# Tuning a minibinder against Holliday junction resolvase RusA

The target is Holliday junction resolvase RusA from Desulfurobacteriaceae.

Target sequence: MKFKFFFVGKIPSKANYKKISHRRVNGEMKPFIVNNPAVLKAQREALWQLHIQKLFYGLEKFPIEKPVKVSLVFFLSGRVKQRDIDNAEKFVGDILEKGGVLKRDSLIYRKENVEKRIGIKGFDEVVYIEIEELKEEERIDHEKGKPNFPEEFYQFLKKMNMELPNEG

Starting binder: MDASEEDRRFRSDLQSNFGFDPDDEEFKEVLARFVRFLRAMFDDDDDDNSPEGFRREVKERYAPIIKRFERFLEE

Modelled complex:
Amino acid sequence: MKFKFFFVGKIPSKANYKKISHRRVNGEMKPFIVNNPAVLKAQREALWQLHIQKLFYGLEKFPIEKPVKVSLVFFLSGRVKQRDIDNAEKFVGDILEKGGVLKRDSLIYRKENVEKRIGIKGFDEVVYIEIEELKEEERIDHEKGKPNFPEEFYQFLKKMNMELPNEG
Amino acid sequence: MDASEEDRRFRSDLQSNFGFDPDDEEFKEVLARFVRFLRAMFDDDDDDNSPEGFRREVKERYAPIIKRFERFLEE
């Protein structure tokens, strides 16, 4: 089954993810590292949109606890179109986990398509997300407890006279 | 089910399933922006750059219920 989500709103950059704040502790102002309030607001707004969309699939389908593949499309306009999408990908992974779409963001085994596109008229930032469980043949050794190494790697290990991982 | 019961159930689902305060002005602002996006996706647009079938799926999914969102925002 393929799940399709989207949200409208700001996508934080990596540089804005943390900030230094100060608090009075025992009469002294001491620095603390805290989450950026703008990042927290962006997360909250995205989570509200994701929760509404989960209702259309049925809440019992979530969180997904099996390995998935994900495709992302970032519709960016104005000065945000210059932004590095690596930070935007991290934000999406965080909200998919925090929003209970995925049990853990580490379940994202494959990213099939990740692209920037020209923004949608009237909207500075829109994110489109596709999520699909990996078929059994697409899953790697994580569920079978054995590595999936290229043949060249196995030949390298034999040449070095090293113990090989568990083989089927 | 009439529209009044549908609206009450929708409001209840938001509160019960997600712990939202449906009267939160920030939430209403986010929902209003979401609805504006839905309406934009319903319109024909010659310069559509969305994924193939995305606008049709958005319309099929949300057109039957968008008025429920809009009524909620008017409260």

All structures and binding outcomes here are computed, and none has been measured.

## Round 1

D to V at position 7, N to Q at 49 and F to L at 54 versus the parent: the predicted advantage goes to the variant, which becomes the new parent.

In binder helix 3, L54 keeps the phenylalanine's contacts with target F6 and Y128 and adds F75, so a smaller hydrophobe may fit well here. Loop residue Q49 leaves target F75 and trades a hydrogen bond to I118 for packing, while V7 stays off the interface. The credit can't be divided.

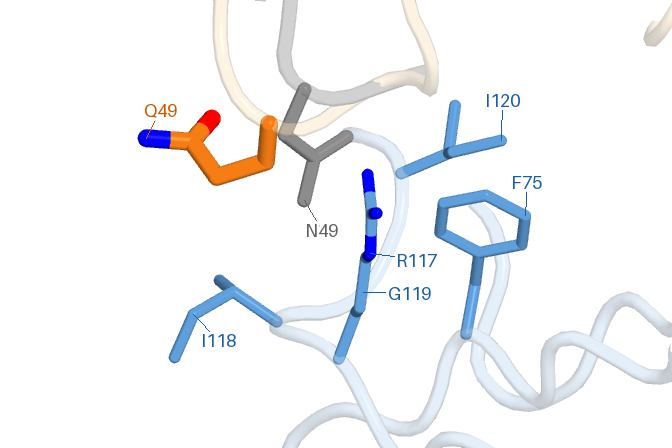
N to Q at 49 near target F75, R117 and I118, with old side chains gray, new ones orange and target residues blue. Here and below, any dashes link polar atoms that lie close in one sampled model; a bond that most other predictions lack is treated as absent in the text.

## Round 2

With E to D at position 26, D to P at 45 and F to M at 69, the binder is predicted to hold the target more loosely. The parent stays.

Binder F69 lies against target I52 and F56, whereas methionine only grazes I52, a plausible cost. D26 retains the salt bridge to target R44, and P45 makes no lasting contact.

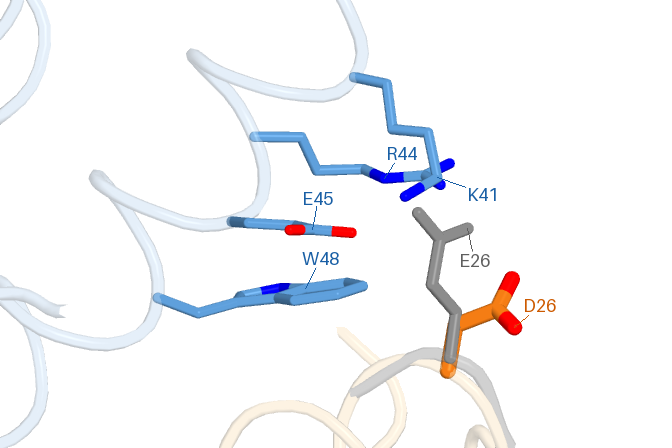
E to D at 26 beside target R44, E45 and W48.

## Round 3

After E to D at position 26, F to W at 27 and Y to K at 62, the binder ends up binding far worse in the model, and the variant is dropped.

No reliable bound structure emerges, so explanations are guesses. Tryptophan may crowd the spot that binder F27 fills against target W48 and I52, and lysine puts a charge where a ring was.

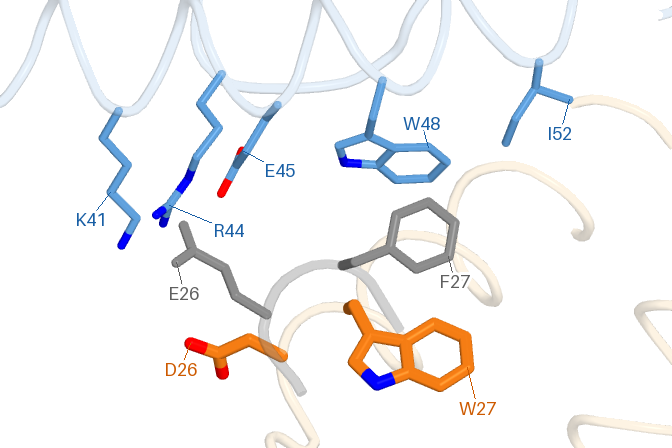
E to D at 26 and F to W at 27 near target R44, W48 and I52.

## Round 4

With D to I at position 13, F to I at 18 and R to K at 68, the predicted grip loosens sharply. None is kept.

In binder helix 1, F18 spans target H51, K54, L55 and L59. Isoleucine reaches only H51 and L59, perhaps because branching near the backbone is the wrong shape. Binder I13 still meets target L55, and K68 loses a marginal touch on target F56.

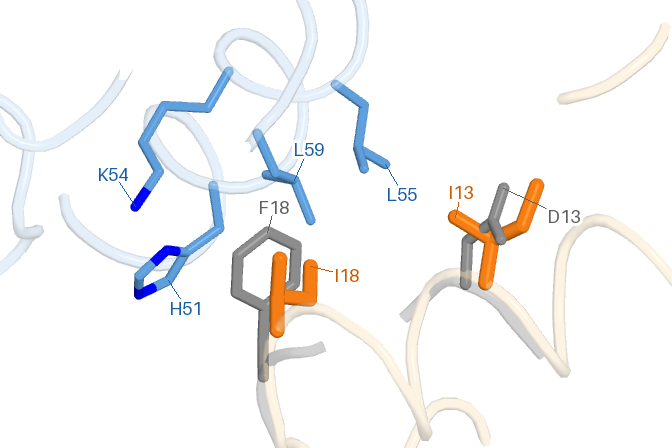
F to I at 18 and D to I at 13 with target H51, K54, L55 and L59.

## Round 5

Introducing F to I at position 27, I to L at 65 and F to I at 69 greatly lowers predicted affinity, so the parent stands.

Binder I27 keeps target W48 but loses I52, and I69 lets go of target F56. Binder L65 touches both I52 and F56, but apparently can't make up for the missing rings.

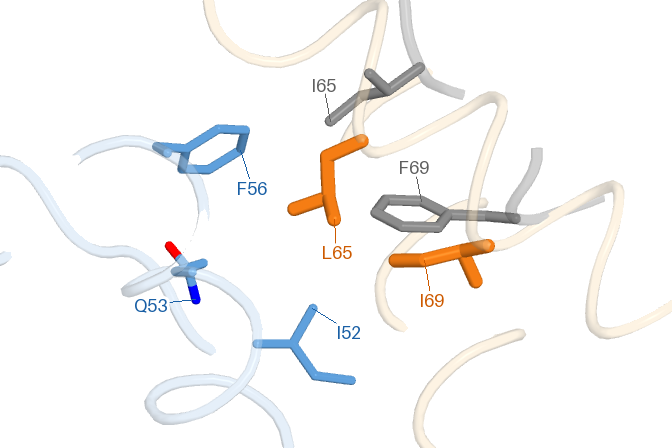
I to L at 65 and F to I at 69 facing target I52 and F56.

## Round 6

F to N at position 18, F to V at 27 and S to D at 50 seem to diminish modelled affinity severely, and are discarded.

The complex is too uncertain to read contacts from. Smaller side chains at binder 18 and 27, one of them polar, probably strip hydrophobic cover from the target helix running from W48 to L59.

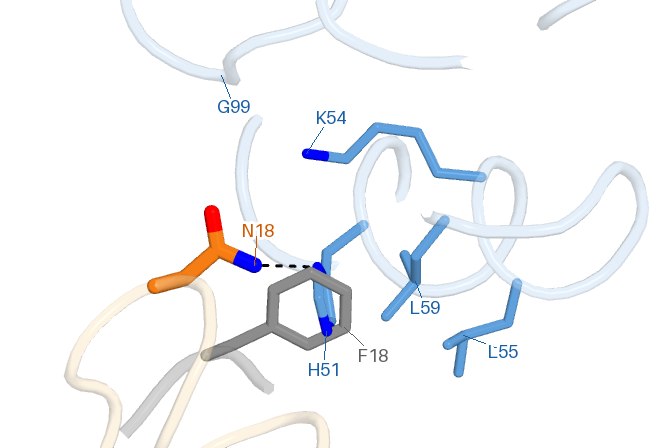
F to N at 18 near target H51, L55 and L59.

## Round 7

D to Q at position 13, F to I at 20 and L to F at 31 versus the parent: the prediction favors the variant, and all three carry forward.

In binder helix 2, L31 only brushes target I52, while phenylalanine settles against it, a possible source of the gain. Binder I20 preserves the loop's contact with target W48, and Q13 eases away from target L55.

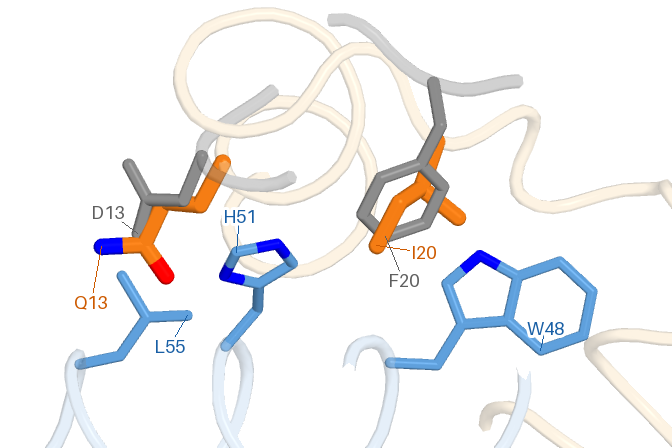
F to I at 20 and D to Q at 13 with target W48, H51 and L55.

## Round 8

With Q to G at position 13, F to W at 37 and Q to N at 49, the binder is expected to bind more loosely. The parent remains.

Binder F37 nestles among target F6, V8, I120, F123 and V126. Tryptophan loses I120 and F123, suggesting that a bigger ring fits less well. Glycine may also destabilize binder helix 1, while N49 restores the starting residue.

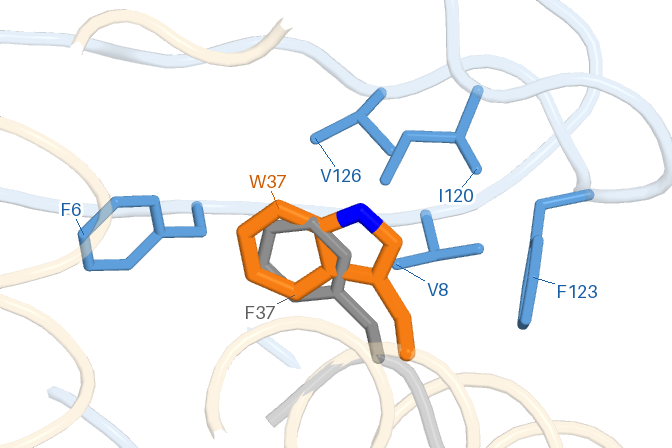
F to W at 37 among target F6, V8, I120, F123 and V126.

## Round 9

As for F to L at position 18, E to D at 26 and I to A at 65, the binder ends up with better predicted binding. This is the new parent.

Binder L18 keeps target H51, L55 and L59 and adds I52, which binder L14 now reaches too. Leucine may suit this surface better than isoleucine did. A65 still touches target F56. D26 gives up the salt bridge to target R44 but avoids the like charge of target E45. It also appeared in two losing variants, so its own effect is unclear.

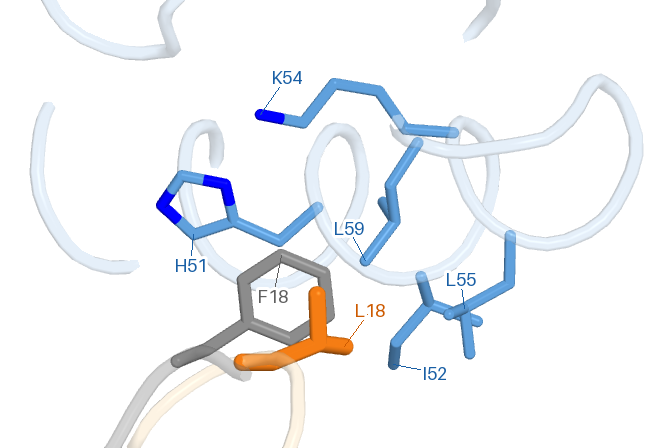
F to L at 18 against target H51, I52, L55 and L59.

## Round 10

With E to K at position 29, R to M at 61 and F to M at 69, the computed grip loosens markedly, and the parent is retained.

Binder R61 lies along target F56 and Y57 and hydrogen-bonds to the F56 backbone. Methionine can't donate that bond and shifts toward target K4. Binder M69 still meets target F56, and K29 has no stable partner.

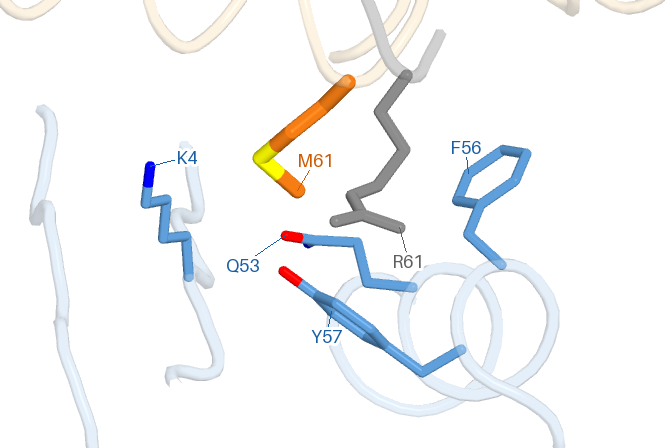
R to M at 61 with target K4, F56 and Y57.

## Round 11

Introducing L to V at position 14, F to I at 27 and E to M at 57 cuts predicted affinity steeply. All are set aside.

The model finds no trustworthy placement. Binder L14 and F27 both cover target I52 in the parent, so shrinking them may undermine that patch. Methionine also can't form binder E57's salt bridge to target K4.

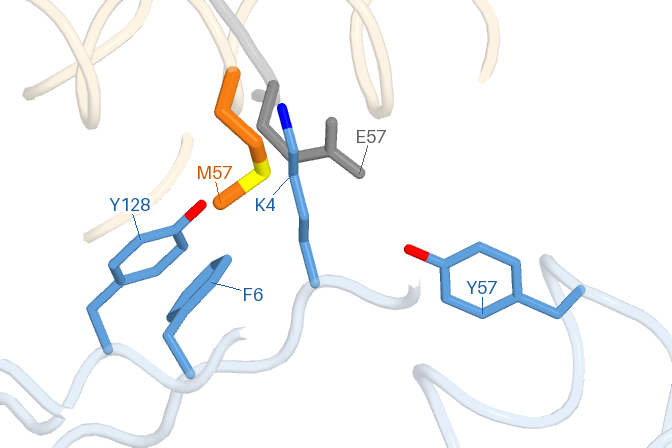
E to M at 57 near target K4, Y57 and Y128.

## Round 12

D to N at position 44, R to E at 56 and E to N at 57 seem to leave predicted affinity intact. The parent stays.

Binder N57 still rests against target K4 but loses the salt bridge and the hydrogen bond to target Y57, so those bonds appear dispensable. Binder 44 and 56 remain off the interface.

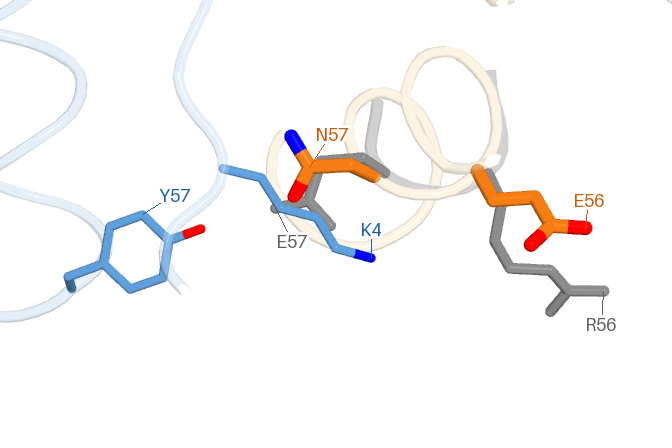
E to N at 57 and R to E at 56 near target K4 and Y57.

## Round 13

N to D at position 17, E to N at 57 and R to M at 68 versus the parent: a predicted tie, with nothing adopted.

Binder N57 again sheds its polar bonds without apparent cost. D17 touches target L59 just as asparagine does, and M68 engages nothing.

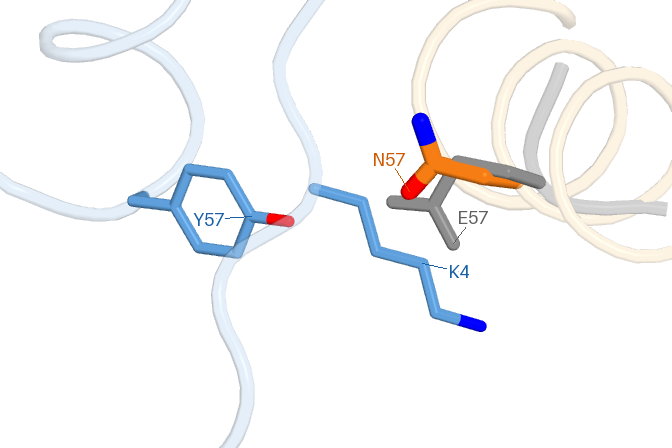
E to N at 57 beside target K4 and Y57.

## Round 14

With R to L at position 36, E to Y at 52 and R to M at 61, the model has the binder attaching more loosely. The parent holds.

Binder Y52 reaches new ground at target V73, N113 and Y128, and L36 skims target F123 as arginine did. M61 keeps target F56 and Y57 but lacks the backbone hydrogen bond, which may outweigh the added surface.

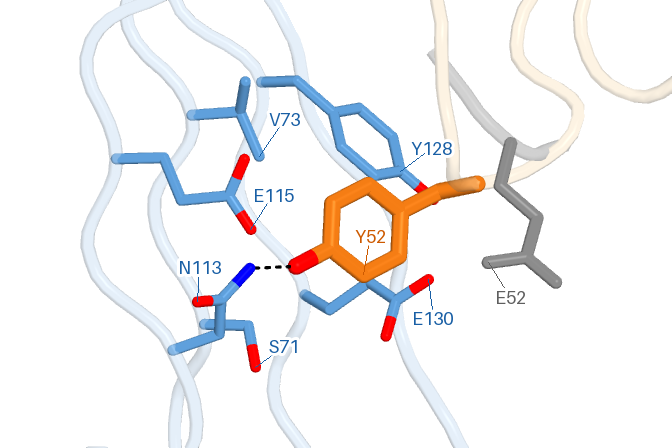
E to Y at 52 with target V73, N113 and Y128.

## Round 15

After R to S at position 36, E to R at 57 and A to L at 65, predicted binding ends up far worse, and the variant is dropped.

Binder R57 finds a salt bridge with target E130 but sits beside positively charged target K4. L65 still meets target F56, while binder Y62 loses it, possibly through crowding. S36 changes little. The contacts don't clearly explain so large a drop.

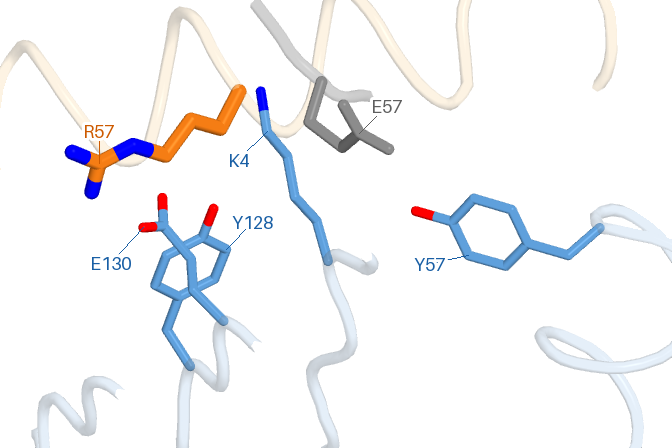
E to R at 57 with target K4, Y128 and E130.

## Round 16

With N to W at position 17, R to W at 61 and Y to Q at 62, the predicted grip slackens greatly. None carries forward.

Binder Y62 covers target F6, Q53 and F56, and glutamine abandons them. W61 moves onto those residues but gives up arginine's hydrogen bond and target Y57. Binder W17 adds target L55, evidently without compensating.

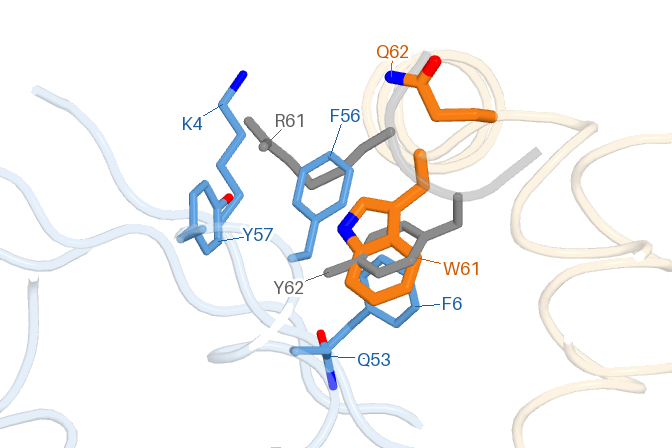
R to W at 61 and Y to Q at 62 near target F6, Q53 and F56.

## Round 17

Introducing F to Y at position 31, M to D at 41 and R to Q at 61 substantially lowers expected affinity, leaving the parent in place.

Binder Q61 hydrogen-bonds to target Y57 and the K4 backbone but no longer lies along F56 and Y57, suggesting that hydrogen bonding alone can't replace arginine. Y31 brings a hydroxyl to the hydrophobic contact with target I52, and D41 loses a light touch on target I120.

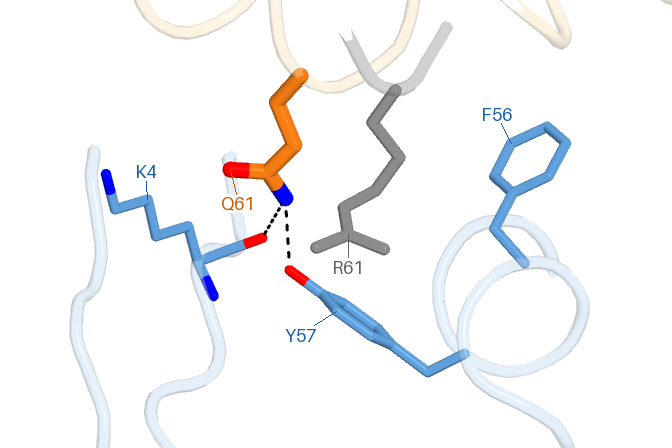
R to Q at 61 with target K4, F56 and Y57.

## What the target wants

The best design comes from round 9, includes the mutations from rounds 1 and 7, and is predicted to bind far better than the start.

Final binder: MDASEEVRRFRSQLQSNLGIDPDDEDFKEVFARFVRFLRAMFDDDDDDQSPEGLRREVKERYAPAIKRFERFLEE

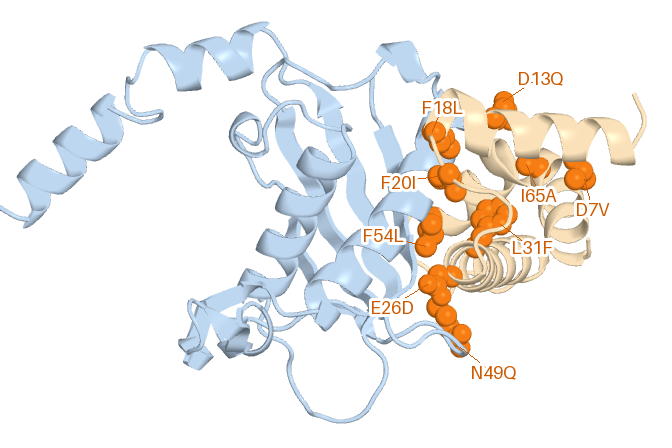
The final complex, with the target pale blue, the binder pale orange and side chains that differ from the start as orange spheres.

Mutations always came in groups, so these preferences are inferences. The predictions favor close-fitting hydrophobes along the target's W48 to L59 helix: binder L14, L18, I20, F27 and F31. Every variant that replaces F27 fares far worse. Around target F6, they favor binder F37 and L54, alongside the untested F34.

At target F56, the predictions favor aromatic Y62 and F69, a small residue at binder 65, and R61, which combines a long packing surface with a hydrogen bond donor. Binder 57 tolerates asparagine, so its salt bridge looks optional.

They disfavor tryptophan at binder 27, 37 or 61, isoleucine or asparagine at 18, and trading the rings at 62 or 69 for nonaromatic side chains. New contacts elsewhere don't appear to repay disturbing these anchors.